# Recognition of a Mycobacterial Oxidoreductase by a Nanobody

Target, an SDR family NAD(P)-dependent oxidoreductase from Mycobacteriaceae, or one domain of it: MTRLMKHSIVAVVLDAGTDAGLATAHSLLAEGHRVVVTARQAGPLVRITHGYPADRIYALAADTHDRGQFDQVLALTRARFGRVDMIVDPELYRSVLPASA

Starting binder, a 126-residue nanobody: QVQLVESGGALVQPGGSLRLSCAASGFTFFRRDMRWYRQAPGKEREWVAAISYSGDTTTYEDSVKGRFTISRDDARNTVYLQMNSLKPEDTAVYYCAAPAPSLPWLSKDESTVAHWGQGTQVTVSS

Modelled complex:
Amino acid sequence: MTRLMKHSIVAVVLDAGTDAGLATAHSLLAEGHRVVVTARQAGPLVRITHGYPADRIYALAADTHDRGQFDQVLALTRARFGRVDMIVDPELYRSVLPASA
Amino acid sequence: QVQLVESGGALVQPGGSLRLSCAASGFTFFRRDMRWYRQAPGKEREWVAAISYSGDTTTYEDSVKGRFTISRDDARNTVYLQMNSLKPEDTAVYYCAAPAPSLPWLSKDESTVAHWGQGTQVTVSS
């Protein structure tokens, strides 16, 4: 089905188990995008995924400071949603997301 | 604390070459696209080049295409700008930049930059 005239993307939010990660993930979801959220532990991701269907958000426990686990997150994202369009580190970009994404 | 420290800027003659380096710390470098910008005296800062987090994709501003090469070394947390066939128009302060998102089209949009380096001066003069 055609989305609401906006180009939708698949975004990976790194280290998402924080308030900044939640805000980033929910902002992307509100724009009509699909989101993978990652953190070293799954517990902090539960509040981020709550209320969104599984075809919009996917949570992965991984340590993306490890190169192999980072590569695996990207591979699993491609397997689940077909592509990776954006990789976001909320730690570096705490207050503003790119509008063009 | 994120730090980006550029080096390698110098005075060179037209036709000369320089390699700029940008040493990165305080974040996981291999997860990040990286970019170079420059600002000539009296002008707005302009995008020069970008490299994807994987190193597989590079893009360049038209006036430097074929003369400049961006590269990265993840083992050293360093991005490079090899500048060949330098022209007086290339005179500028060169800035390394770390954007918050990594994007497949390697965006040049400054609004997506999370951190800037302090800059290194390149002067091309006869």

All structures and outcomes described here were predicted by a model, not obtained by experiment. Numbering is sequential along each chain and follows no antibody scheme.

The site combined hydrophobic target residues, including helical Phe70 and Leu74, strand residues Met86 and Ile87, and loop residue Leu92, with the acidic Asp15 and Asp89. The binder's CDR1 loop reached from Phe70 to Leu92, CDR2 met the helix, and CDR3 lay against the strand. In the binder's framework, Asp74 formed a salt bridge with target Arg67.

## CDR1 and CDR3 across the site

The F27I/F30I/L103V variant was predicted to bind far worse than the starting design, which remained the template, the best design so far. Binder Phe27 had rested on target Leu92, Phe30 on target His65, Arg67 and Phe70, and Leu103 on target Met86. The smaller replacements may have covered these surfaces poorly, but no reliable pose emerged.

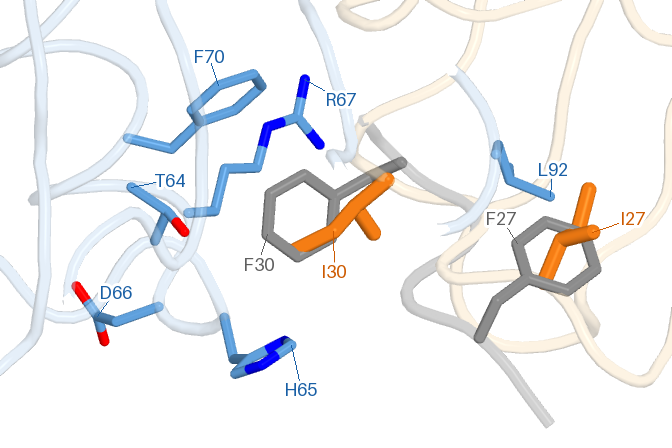
F30I and F27I near target His65, Arg67, Phe70 and Leu92, with old side chains gray, new ones orange and target residues blue. These views use one predicted model apiece and draw its polar contacts as dashes; the text goes by what most predictions agree on, which may be fewer bonds.

For S102N/L106P, in CDR3, predicted binding improved, and this variant became the template. Binder Ser102 had shared a backbone hydrogen bond with target Ile87, whereas Asn102 only grazed target Met86; position 106 made no stable contact in either form. The pose shifted, bringing binder Pro101 onto target Val88 and binder Trp105 onto target Met86. Reshaping of the loop may have helped, though neither mutation was tested alone.

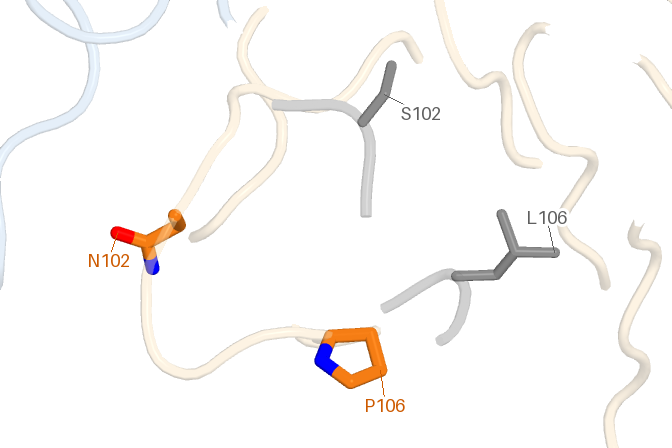
S102N and L106P, with the old binder superimposed on the new pose.

R31S/R32K/Y53P greatly weakened modelled binding. Binder Arg31 had paired with target Asp15, hydrogen-bonded to target Thr64 and lain against target Leu14 and Phe70. Binder Tyr53 had covered target Phe70, Leu74 and Ile87, while Arg32 scarcely reached target Leu92. The variant could not be placed with confidence, plausibly because a buried charge pair and an aromatic surface were removed together.

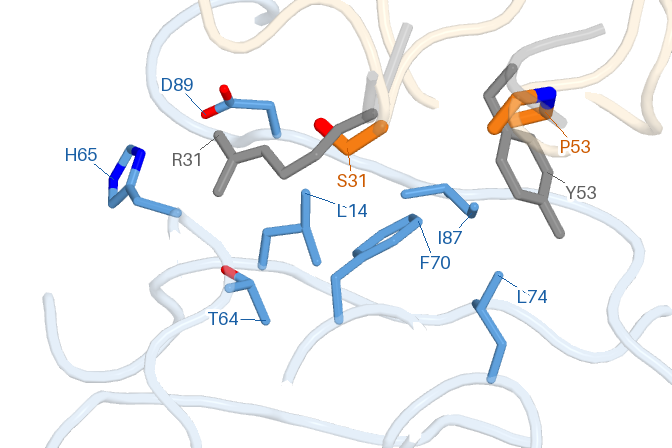
R31S and Y53P near target Leu14, Thr64, Phe70, Leu74 and Ile87.

R32V/P101F/S107T was predicted to be beneficial and was carried forward. Binder Val32 settled on target Leu92, which arginine had only brushed. Phe101 retained proline's contacts with target Met86, Val88 and Tyr93, though not Leu92, and position 107 remained without a stable partner. As the pose shifted, binder Val2 and Phe27 also met Leu92, and binder Thr28 exchanged a hydrogen bond to target His65 for a backbone one to target Glu91.

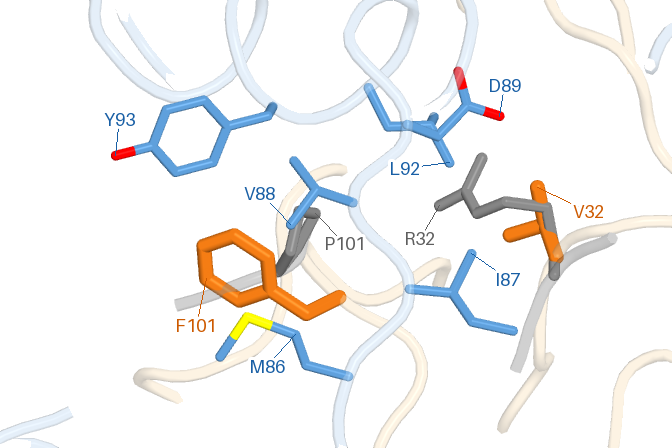
P101F and R32V near target Met86, Val88, Leu92 and Tyr93.

With the reversion V32R, computed binding weakened. Arginine still touched target Leu92 and also reached target Asp89, but formed no salt bridge. This isolated a preference for valine, perhaps because a compact nonpolar group meets leucine without the cost of desolvating a charge.

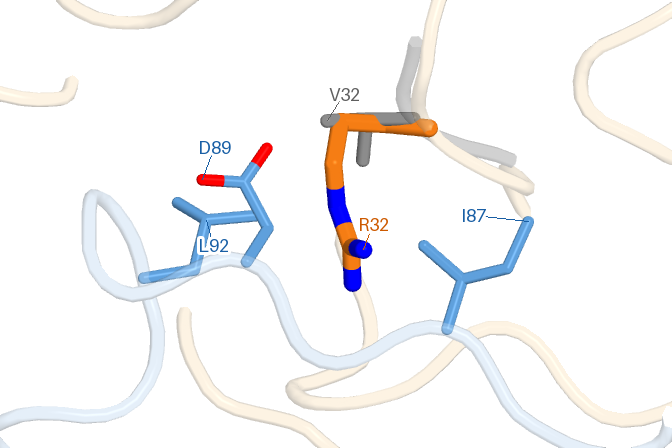
V32R near target Ile87, Asp89 and Leu92.

The predicted affinity of R31E/V32A trailed far behind the template's. Binder Glu31 still lay against target Leu14 and Phe70, but arginine's salt bridges to target Asp15, Asp89 and Glu91 disappeared, as did its hydrogen bonds to target Thr64. Binder Ala32 fell short of target Leu92. Placing a carboxylate among acidic residues was a likely penalty, although it could not be separated from the loss of valine.

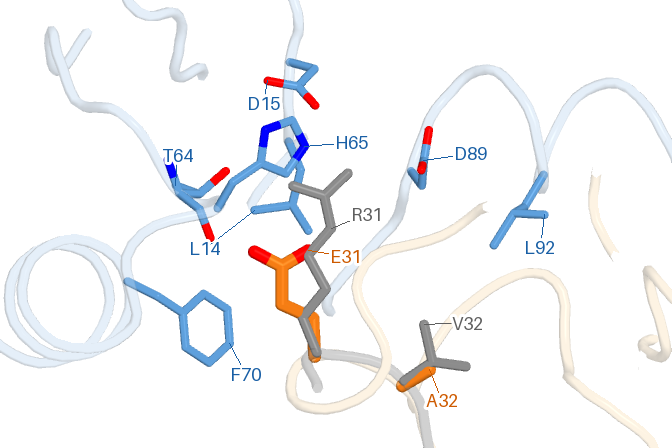
R31E and V32A near target Asp15, Thr64, Asp89 and Leu92.

For V32R/F101S/L103R, the modelled consequence was much poorer binding. Binder Ser101 kept target Met86 and Val88 but lost Tyr93, while the new arginines at 32 and 103 stayed against target Leu92 and Met86, respectively. V32R had already been unfavorable alone, and further polar groups on this nonpolar surface probably added to the cost.

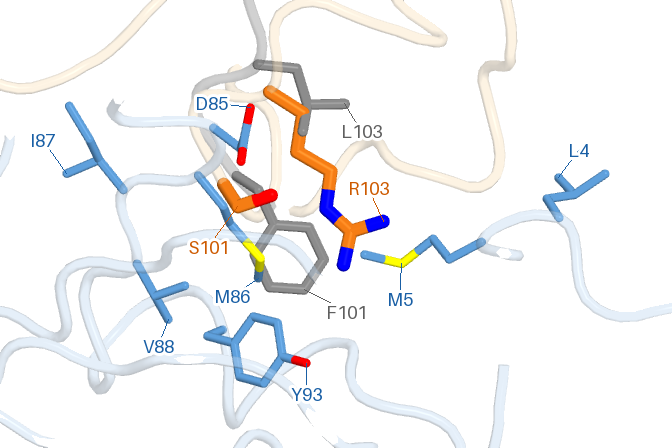
F101S and L103R near target Met86, Val88 and Tyr93.

For T28H/R31F/Y53F, predicted binding deteriorated sharply, leaving no dependable pose. Binder Thr28 had hydrogen-bonded to target Glu91, Arg31 had engaged the target's acidic cluster, and Tyr53 had rested on target Phe70, Leu74 and Ile87. Phenylalanine cannot replace arginine's salt bridges, a plausible explanation, though the other mutations may have contributed.

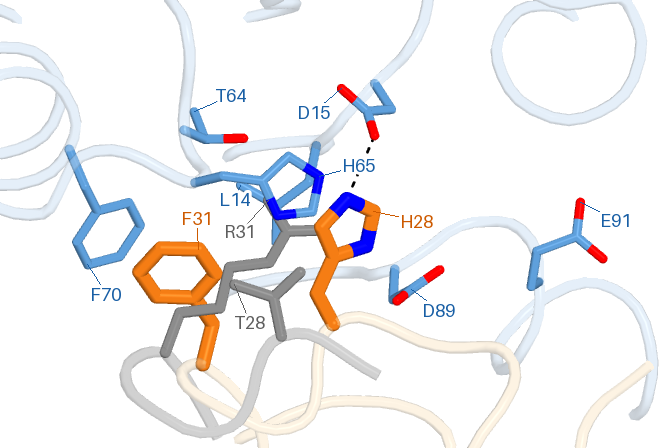
R31F and T28H near target Asp15, His65, Asp89 and Glu91.

## The strand edge and the His65 region

L103G strengthened predicted binding and entered the template. Leucine had leaned on target Met86, whereas glycine only skimmed target Asp85 and Met86; elsewhere, binder Ala100 gained contact with target Tyr93. The local contacts did not explain the gain, although glycine's backbone freedom may have let CDR3 settle more comfortably.

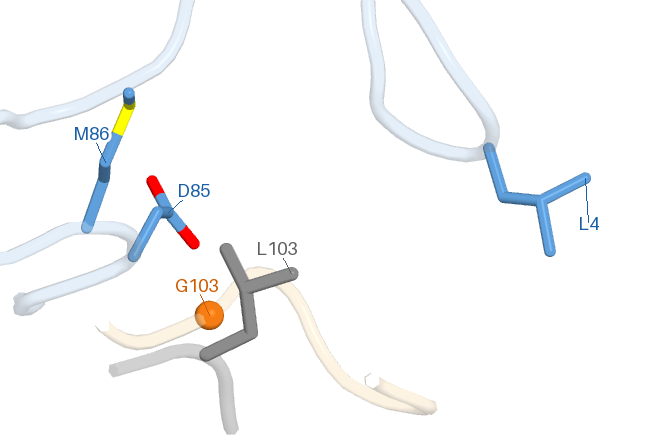
L103G near target Leu4, Asp85 and Met86.

T28I was detrimental to modelled binding. Isoleucine preserved threonine's contact with target His65 but lost both the side-chain and backbone hydrogen bonds to target Glu91, whose salt bridge with binder Arg31 also disappeared. Since both side chains are β-branched, the missing hydroxyl was a likely cause.

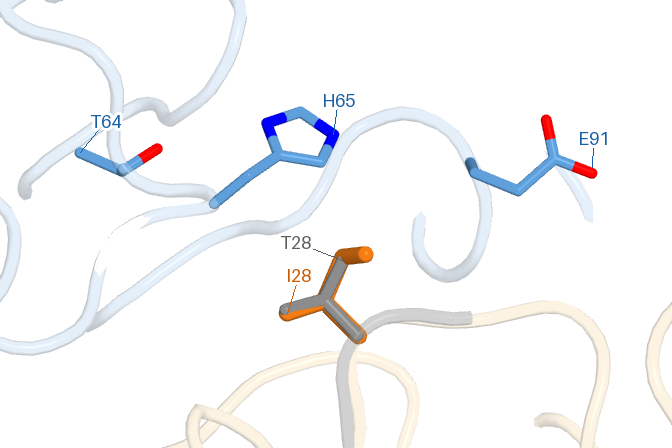
T28I near target Thr64, His65 and Glu91.

With F30Q, predicted binding weakened greatly. The binder's ring had spanned target His65, Arg67 and Phe70, while glutamine offered only a hydrogen bond to the His65 backbone. Binder Tyr53 also lost target Ile87. A polar link apparently could not compensate for broad aromatic packing.

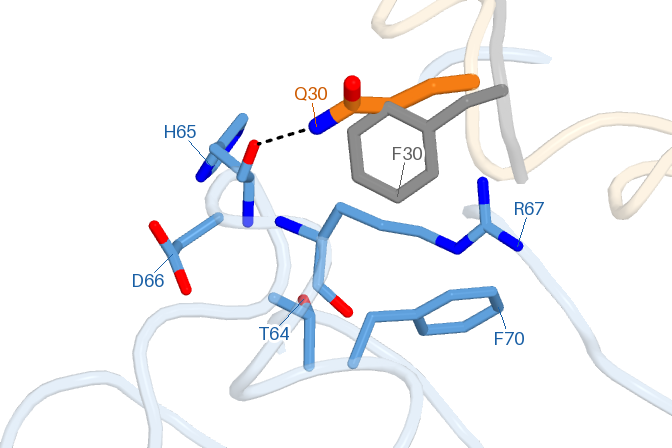
F30Q near target His65, Arg67 and Phe70.

The computed affinity of T28I/P104D fell below the template's. This time binder Ile28 retained the backbone hydrogen bond to target Glu91, losing only the side-chain one. Binder Pro104 had rested on target Met5, whereas aspartate just reached the like-charged target Asp85. The result was consistent with a role for the threonine hydroxyl, but left the effect of P104D unresolved.

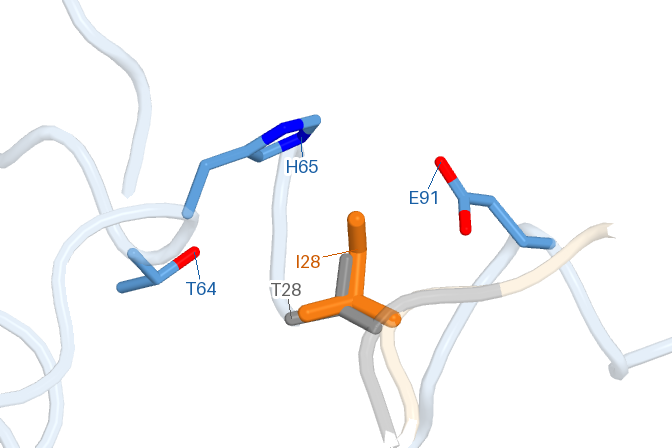
T28I beside target Thr64, His65 and Glu91.

## The Leu92 loop and its surroundings

In the case of H115Y, predicted binding held about level, and the template was retained. Tyrosine kept histidine's contact with target Leu92 but lost its hydrogen bond to target Arg94, suggesting that this bond contributed little on balance.

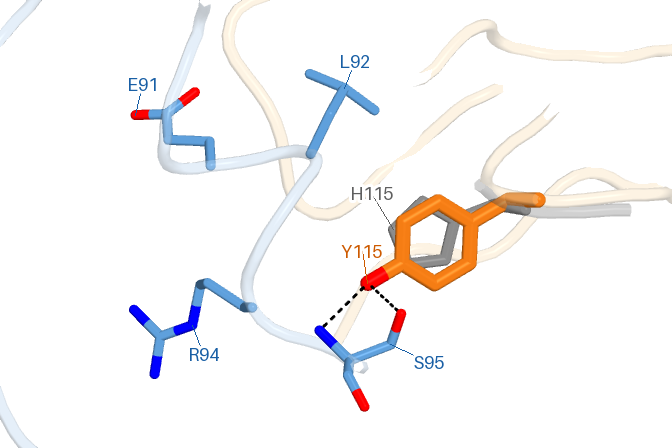
H115Y near target Leu92 and Arg94.

For P99L, binding was predicted to deteriorate. Both residues merely brushed target Leu92, and the binder even gained contacts, including a backbone hydrogen bond from Ala100 to target Asp89. The contacts therefore did not explain the loss; proline's restricted backbone may have helped organize CDR3.

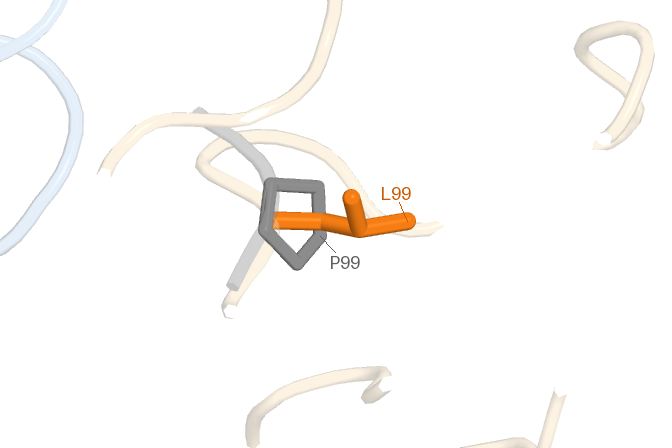
P99L in the binder's CDR3.

A98M left modelled binding essentially as it was and was not adopted. Methionine lay against target Leu92, which alanine had hardly reached, but binder Phe27 lost that contact. Binder Thr28 also traded its hydrogen bonds with target Glu91 for one to target His65. Gains and losses appeared to cancel.

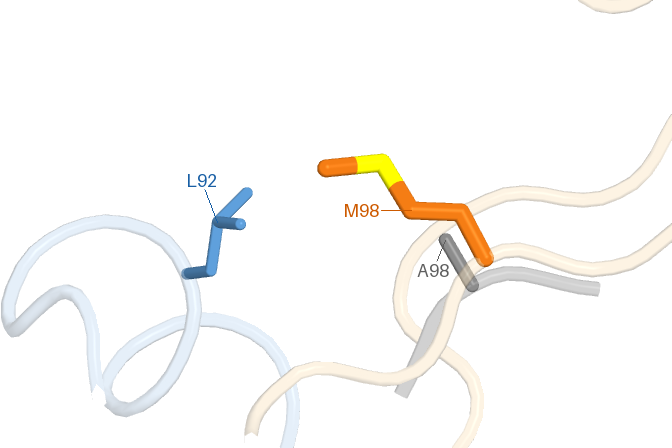
A98M beside target Leu92.

F27Y/N102V/T112M was unfavorable for predicted binding. Binder Tyr27 still met target Leu92, Val102 preserved the packing and backbone hydrogen bond with target Ile87, and position 112 had no lasting contact before or after. Binder Ala100 lost target Tyr93, but other contacts formed, and no clear cause emerged.

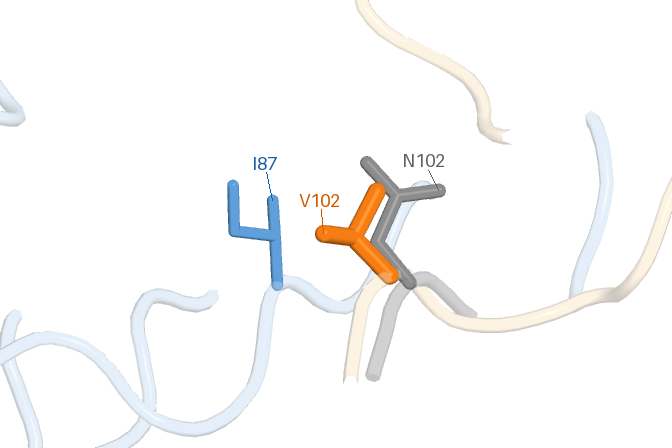
N102V beside target Ile87.

With A100W, computed binding held roughly steady, so the template stood. Alanine had touched target Tyr93; tryptophan added a backbone hydrogen bond to it and contact with target Leu92. The position seemed to accommodate bulk without benefiting from it.

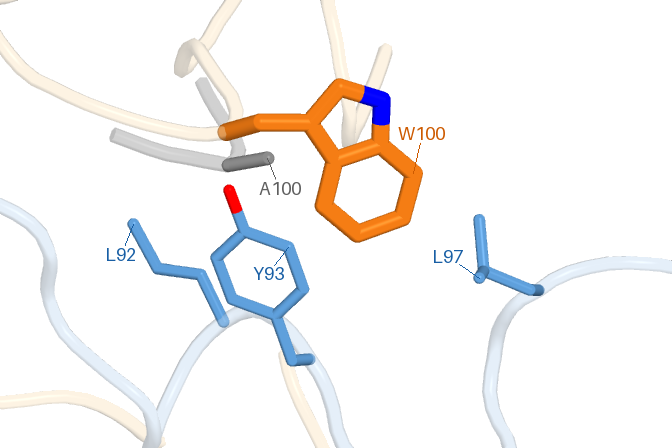
A100W near target Leu92, Tyr93 and Leu97.

The expected affinity of F27S/S111E lay far below the template's. Binder Ser27 gave up phenylalanine's contact with target Leu92 and only grazed target His65, while position 111, previously without a stable partner, brushed target Met1 and Val96. Binder Thr28 and Arg31 both lost their bonds to target Glu91. Removing the ring may have loosened CDR1, although S111E could have shared the blame.

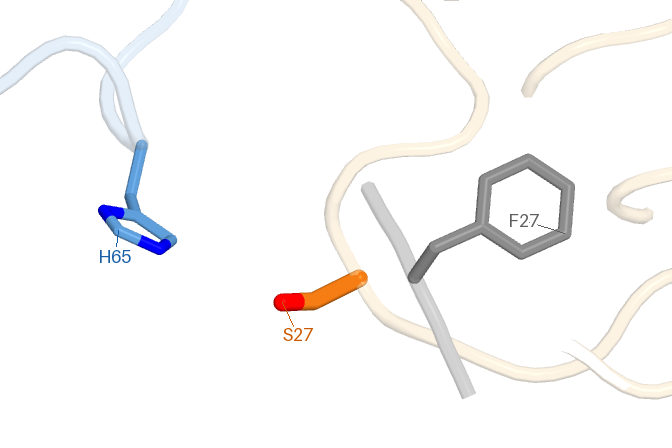
F27S near target His65, with the old binder superimposed on the new pose.

## The interface as a whole

The best design was the template established by L103G. It carried R32V/P101F/S102N/L103G/L106P/S107T and was predicted to bind far better than the starting nanobody, with a confidently modelled interface.

Its sequence: QVQLVESGGALVQPGGSLRLSCAASGFTFFRVDMRWYRQAPGKEREWVAAISYSGDTTTYEDSVKGRFTISRDDARNTVYLQMNSLKPEDTAVYYCAAPAFNGPWPTKDESTVAHWGQGTQVTVSS

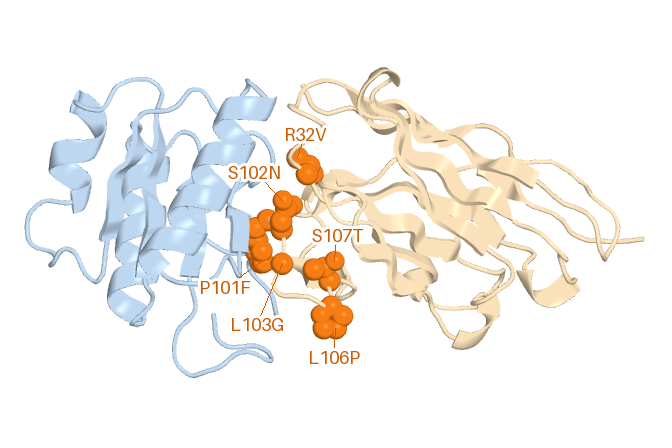
The final complex, with the target pale blue, the binder pale orange and side chains that differ from the start as orange spheres.

The predictions favored a binder anchored through CDR1: an aromatic Phe30 against target His65, Arg67 and Phe70, a positive Arg31 among target Asp15, Asp89 and Glu91, a hydrogen-bonding Thr28, and nonpolar Phe27 and Val32 on target Leu92. In CDR2, aromatic Tyr53 covered the target helix. Single mutations supported the choices at 28, 30 and 32, whereas the evidence at 27, 31 and 53 came from combined changes.

In CDR3, the predictions favored Pro99 and Gly103, in a loop that set Phe101 on target Met86 and Val88 and paired the Asn102 backbone with target Ile87. Larger side chains at 98, 100 and 115 brought no clear benefit. The changes to avoid, by these predictions, were stripping CDR1 of its rings, its Thr28 hydroxyl or its Arg31 charge, and placing charged groups against the target's nonpolar patches.